User: The target is an outer membrane beta-barrel domain-containing protein from Flavobacteriaceae, and the binder is a nanobody.

Target: MKSKLYWILILALALNLNAQESKFDIEANFPIAIGDNFLGDNHNGIIDLGINYRFLQKEILNLGVSANFGFFKNTKSGATDQNQLFDVKTIPIQPRLFAEFNIPNLEKLRPQVGIGYSILIFNADWADNRDDELPADIDDSEEGFNFNLGIAYDLSEKFFLQAQYDFVKIRVENGVPDISYNTNINILKFGIGYKL

Starting design: QVQLQESGGGLVQAGGSLRLSCAASGRTDRLFAMAWFRQTPGKEREFVAAILLNPVSTLYADSVKGRLTISRGNAKNTVSLQMNVLKPDDTAVYYCAAYRYIRGDVFSYWGQGTQVTVSS

Structure prediction before any mutation:
Amino acid sequence: MKSKLYWILILALALNLNAQESKFDIEANFPIAIGDNFLGDNHNGIIDLGINYRFLQKEILNLGVSANFGFFKNTKSGATDQNQLFDVKTIPIQPRLFAEFNIPNLEKLRPQVGIGYSILIFNADWADNRDDELPADIDDSEEGFNFNLGIAYDLSEKFFLQAQYDFVKIRVENGVPDISYNTNINILKFGIGYKL
Amino acid sequence: QVQLQESGGGLVQAGGSLRLSCAASGRTDRLFAMAWFRQTPGKEREFVAAILLNPVSTLYADSVKGRLTISRGNAKNTVSLQMNVLKPDDTAVYYCAAYRYIRGDVFSYWGQGTQVTVSS
């Protein structure tokens, strides 16, 4: 009998989600690591892709979940080093819970705030200018709390512009000093979204 | 914070052999690669050979391929450079480098260098 009750509750939740004006949207952003920290000093942003889903939509407040996937490349390691041996990349994965506000008389403008988690995947390979196949690949990851602020502006029923700010607090390990340079990451994102 | 101790340099006649050794100590956590570079007066530092420590993978400059061999030493964080059929052009200061991989960054550390002199 308890398993049937859980199925009924799951079905009721699914029906409530379908009865609300819940919508997916996708986004593509240009990410910019800023500030005096290891990511801001050493990595250039390439692209950030995201998906958002609003499970609750009310008159003044929407609640949702999102995930963003970033790509950064360390371009400083080779700019002044004639003996560069390695290619280095950073890939953030950022699941978040967010709130979005519907402002009366400013309906196109949607402020957002979110909290979540960031998983930074670091990858290093031999530099591409070597002509031999090299079986070397070095992966590592660090992770931490993510706070997000954002604002979206609707251009149409389907398209919106946005600016986002991510603060990430990384938990350092393996003898990395616990100082703000190593733990506090700041990312600006500017992009376009599409409502599915 | 990584200290590198090079040894094995010296004077040798052309056609001879030398074995250089380098040991890393201090902050060696996340040390993943070591390399040899060389420099002659008035020239830029030249890459010679590199090795990943675990798993082992090697990389050579074209100018030394087949004559010089980098290998992992018997002690932890130690590498050797076996130098065979030495030429006067191999005369240089040989530097050991060590690399730590931290958080998407590669940090390099350098030894003081050891002189190799090849007489004709």

How does the nanobody sit?

Reply: All structures and binding outcomes here are computed predictions, not experimental findings. Numbering is sequential along each chain.

Binder F32, Y99 and V106 gather around target F86, while A50, L52 and L59 in CDR2 meet target W126. In CDR3, Y101 lies against target F122, and R103 rests on target F38 and forms a salt bridge with E142. The framework touches target Q82, N83 and L85.

User: Rank D29F/L52K against the starting design: which is predicted to bind more strongly?

Reply: The variant is predicted stronger and becomes the current lead. L52 touches target W126 and A136; K52 keeps W126 and hydrogen-bonds to the target backbone at A124, which a leucine side chain cannot do. D29 only grazes target N174, and F29 finds no steady partner. Lysine therefore seems the likelier contributor, though neither substitution is isolated.

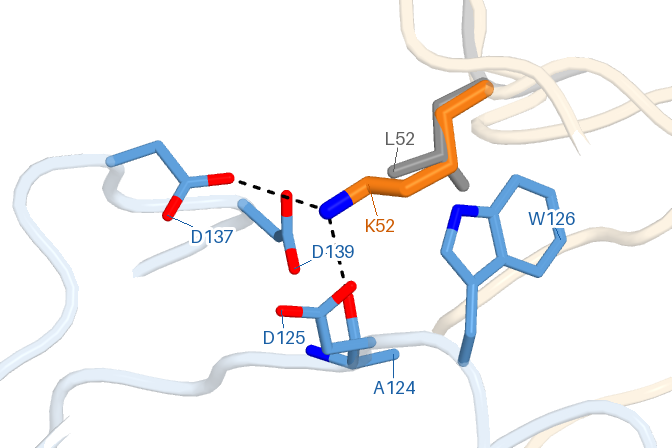
L52K near target A124 and W126, with the old binder laid onto the new pose, the old side chain gray, the new orange and target residues blue. Only one of the repeated predictions is pictured each time, with dashes for its possible hydrogen bonds; only those that persist from model to model count as bonds in the text.

User: Does S57V/T58Y retain less predicted affinity than the current lead?

Reply: Yes, it is predicted to retain less, and is dropped. S57 hydrogen-bonds to target W126, which T58 just brushes. The variant has no reliable pose, so losing the serine hydroxyl and crowding by tyrosine are only possible explanations.

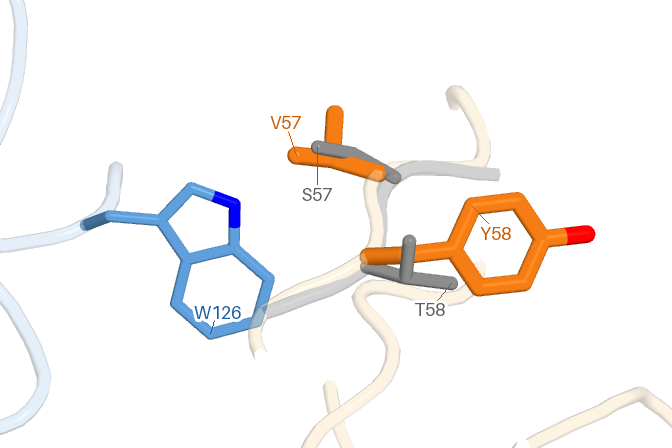
S57V/T58Y beside target W126, with the variant laid onto the earlier pose.

User: Does A50L/N54L weaken or strengthen the modelled association?

Reply: It greatly weakens the modelled association, so the current lead stays. A50 sits against target W126, while N54 has no lasting contact. The variant cannot be placed confidently. Leucine may be too large for the space alanine occupies, but N54L could also contribute.

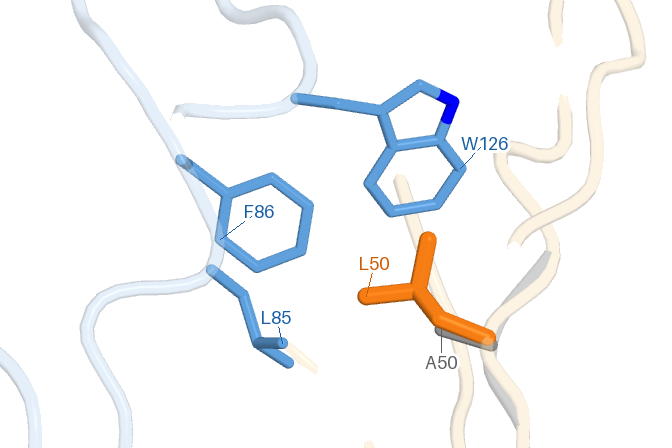
A50L near target L85, F86 and W126, overlaid on the earlier pose.

User: Is R30S/R103D predicted to bind more tightly than the current lead?

Reply: No, far less tightly in the prediction, and it is discarded. R30 only skims target D139, whereas R103 pairs with target E142 and lies across F38, V176 and N182. No dependable pose emerges, but aspartate would plausibly repel E142 and cover less of that patch.

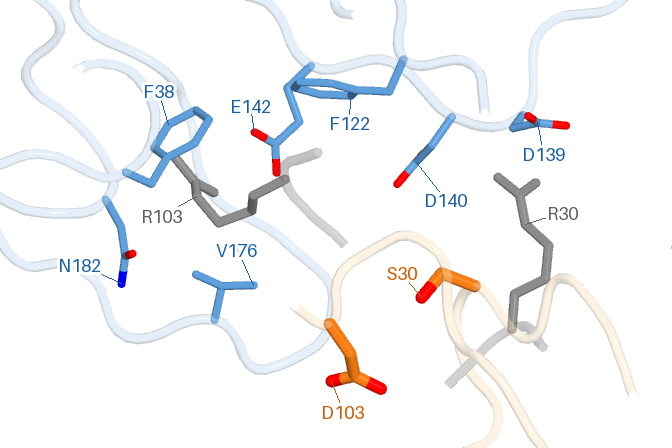
R30S/R103D near target F38, D139 and E142, overlaid on the earlier pose.

User: Would you expect F29Y/F32G to help the binder engage the target?

Reply: No, it is expected to hinder engagement severely, and is not kept. F29 has no steady contact, but F32 presses against target F86 and A124. Glycine removes that ring and may loosen CDR1, making it the likelier cause, although the variant's pose is uncertain.

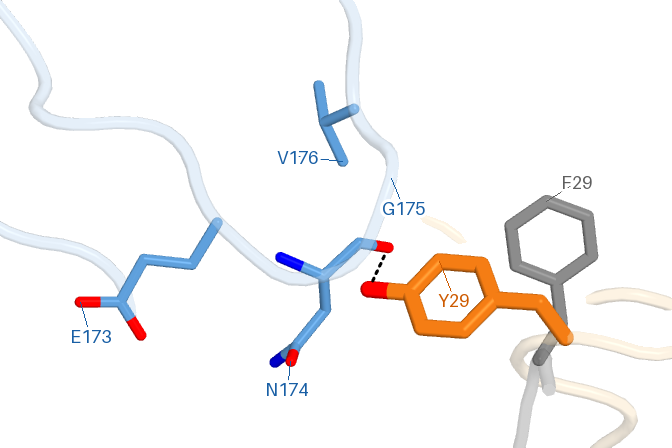
F29Y with target N174, G175 and V176.

User: How does R103L/V106I rank against the current lead?

Reply: The variant is predicted to bind more strongly and takes over as the current lead. L103 gives up arginine's salt bridge but still touches target F38, E142, V176 and N182, suggesting that packing can suffice here. I106 keeps valine's contact with target F86 and, being a carbon larger, also reaches V88. This step cannot divide the credit between them.

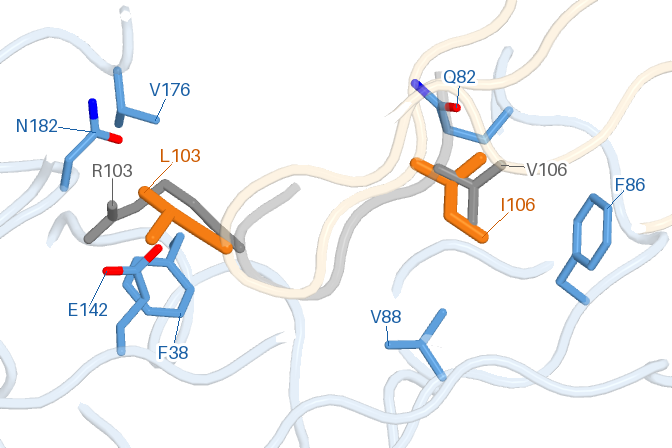
R103L/V106I with target F38, F86, V88 and E142.

User: Does Y99L retain less predicted affinity?

Reply: Yes, predicted affinity falls, so tyrosine stays. Y99 spans target N83, L85 and F86, while L99 reaches only F86. The broad ring probably covers this surface better than a shorter, branched side chain.

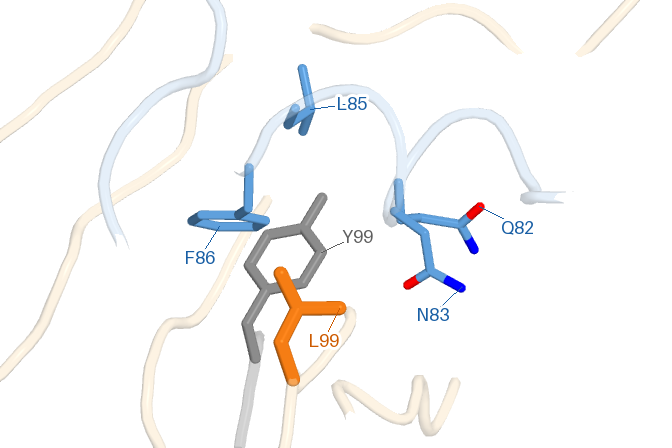
Y99L with target N83, L85 and F86.

User: Does Y101L weaken or strengthen the computed association?

Reply: It greatly strengthens the computed association, and the variant becomes the current lead. Y101 touches target F122, I138 and D140; L101 keeps F122 and D140, leaves I138, and adds V88 and D139. Binder K52 also gains a salt bridge to target D139, while CDR1 loses contacts around target G175. Leucine may fit better beside the nonpolar V88 and F122, letting neighboring loops resettle.

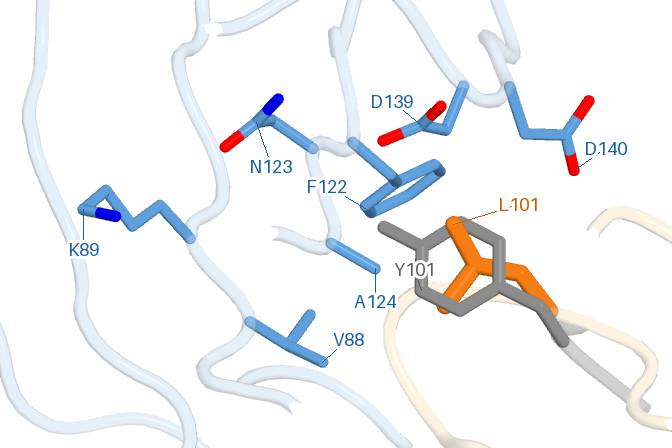
Y101L with target V88, F122, D139 and D140.

User: Is F107H predicted to bind more tightly than the current lead?

Reply: No, about as tightly in the prediction, so F107 remains. Neither phenylalanine nor histidine makes a steady target contact here, which probably explains the indifference.

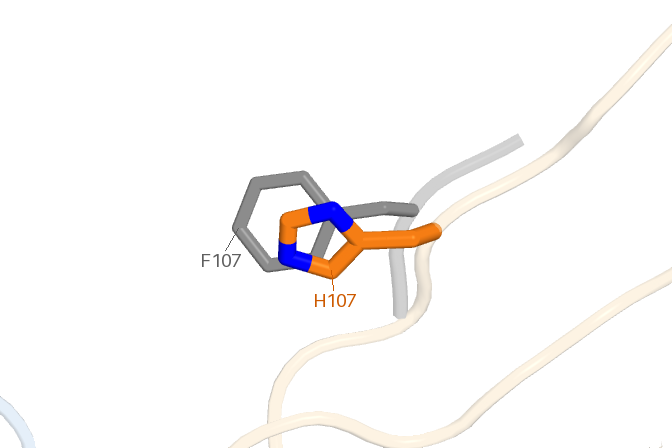
F107H, with no target residue close enough to draw.

User: Would you expect Y99L/G104N to help engagement?

Reply: No, predicted engagement is about the same, and neither substitution is carried forward. L99 keeps target F86 but trades A79 and L85 for Q82. N104 preserves glycine's backbone hydrogen bond to target N74, adds one to the F38 backbone, and leans on F38 and F122. Those additions may offset the cost of Y99L, though the current lead has changed since that substitution's separate step.

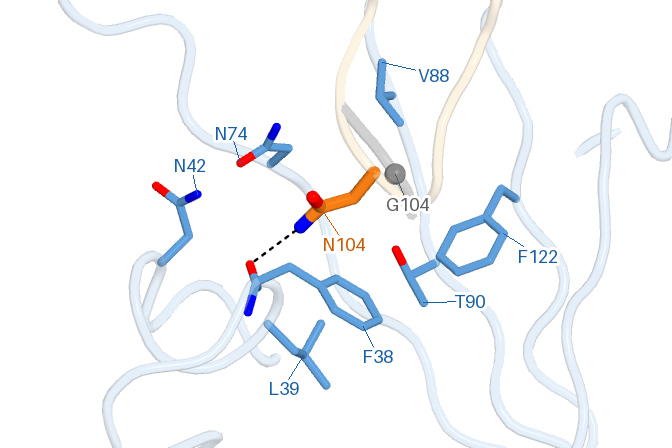
G104N with target F38, N74 and F122.

User: Which is predicted to bind more strongly, V56A/L103D or the current lead?

Reply: The current lead is predicted far stronger and stays. Binder position 56 has no stable contact either way. L103 covers target F38, E142, V176 and N182, whereas D103 merely grazes F38, Y181 and N182. The pose shifts, and binder K52 loses its bridge to target D139. Both variants carrying D103 fare badly, suggesting that a short acid suits neither the nonpolar patch nor the nearby glutamate.

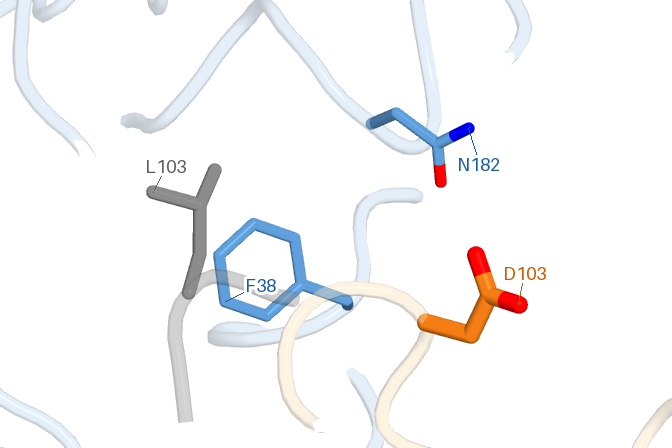
L103D near target F38 and N182, with the old binder laid onto the new pose.

User: Does I51V/S108R retain less predicted affinity?

Reply: No, it is predicted to retain about the same, leaving the current lead unchanged. I51 and V51 both just brush target W126, and S108R swaps a glancing contact with target A79 for one with Q82. Both positions seem peripheral.

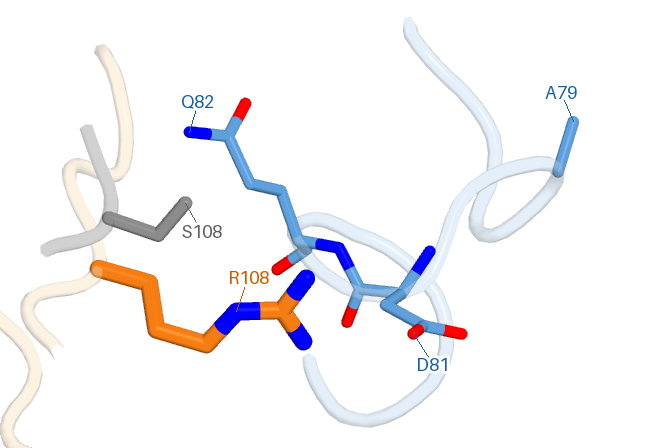
S108R with target A79, D81 and Q82.

User: Does F32Y/G104D weaken or strengthen the modelled association?

Reply: It weakens the modelled association and is set aside. Y32 keeps target F86 and A124, adding D139 and a hydrogen bond to the A124 backbone. D104 keeps the bond to target N74, adds one to H43, and touches F38 and F122. However, binder K52 loses its bonds to target A124 and D139, and binder L101 loses target F122. The new side chains may displace more useful contacts, and partly burying aspartate could also be costly.

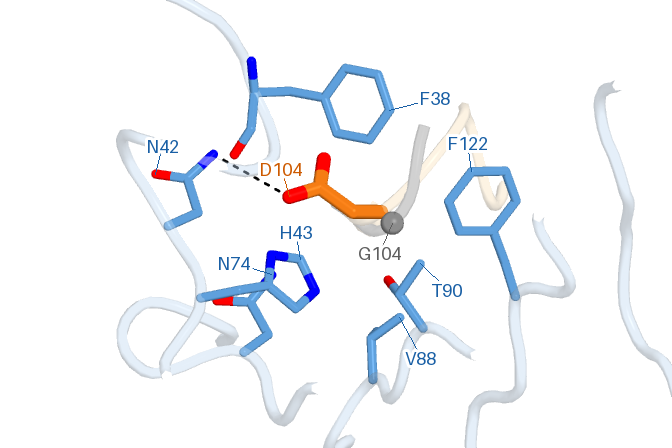
G104D with target F38, H43, N74 and F122.

User: Is S57T predicted to bind more tightly than the current lead?

Reply: No, predicted binding is about equally tight, so serine stays. S57 both rests on and hydrogen-bonds to target W126. Threonine also carries a hydroxyl and keeps the bond, while its extra methyl apparently adds little.

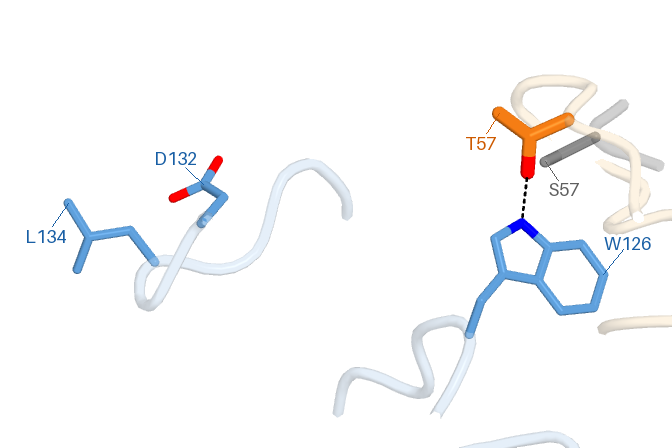
S57T with target W126, D132 and L134.

User: Would you expect S57A to help engagement?

Reply: No, engagement looks unaffected in the prediction, and the substitution is not adopted. Alanine loses serine's hydrogen bond and scarcely reaches target W126, so that bond seems dispensable. The S57V/T58Y result therefore more likely reflects valine's shape or the added tyrosine.

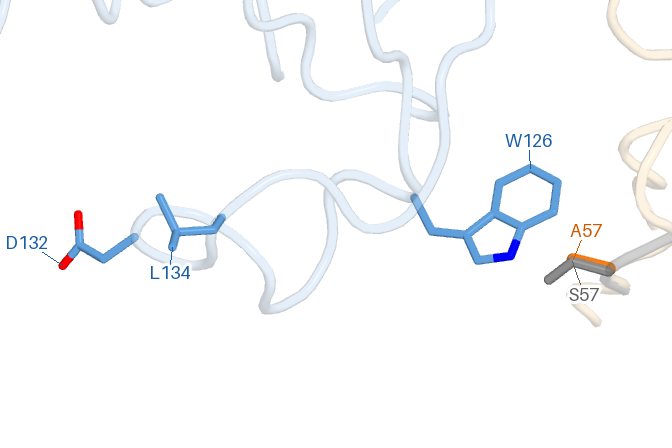
S57A with target W126, D132 and L134.

User: Which design comes out best overall?

Reply: The one carrying D29F/L52K/Y101L/R103L/V106I. It is predicted to bind far better than the start, with moderate confidence in its modelled interface.

Final design: QVQLQESGGGLVQAGGSLRLSCAASGRTFRLFAMAWFRQTPGKEREFVAAIKLNPVSTLYADSVKGRLTISRGNAKNTVSLQMNVLKPDDTAVYYCAAYRLILGDIFSYWGQGTQVTVSS

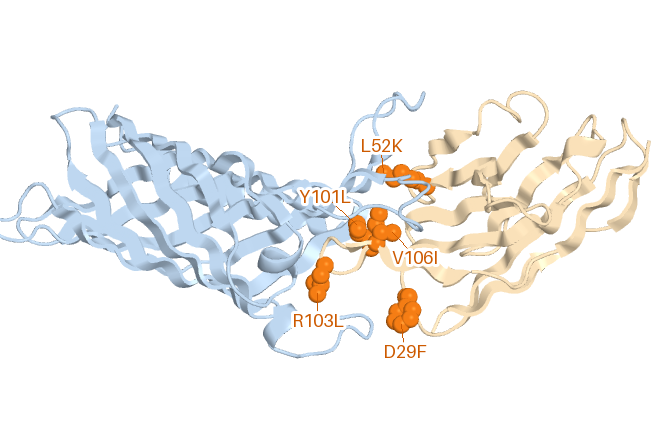
The whole final complex, with the target pale blue, the binder pale orange and side chains that differ from the start as orange spheres.

User: What does this target want from a binder?

Reply: The predictions favor aliphatic side chains in CDR3: L101 against target V88 and F122, L103 against target F38 and V176, and I106 against target F86 and V88. Of the retained substitutions, only Y101L has its benefit shown alone. They also favor aromatic rings around target F86, from binder Y99 and probably F32.

Beside target W126, the preference seems to be a small residue at binder position 50 and lysine at 52, which in the final design reaches the target's A124 backbone and acidic D125 and D139. Binder G104 and D105 supply hydrogen bonds to target N74.

The predictions argue against aspartate at binder position 103, bulk at 50, glycine at 32 and the F32Y/G104D combination, though each warning comes from paired substitutions. Changes tried at 51, 107 and 108, and alanine or threonine at 57, make little difference. Added contacts seem worthwhile only if they spare the important ones already there.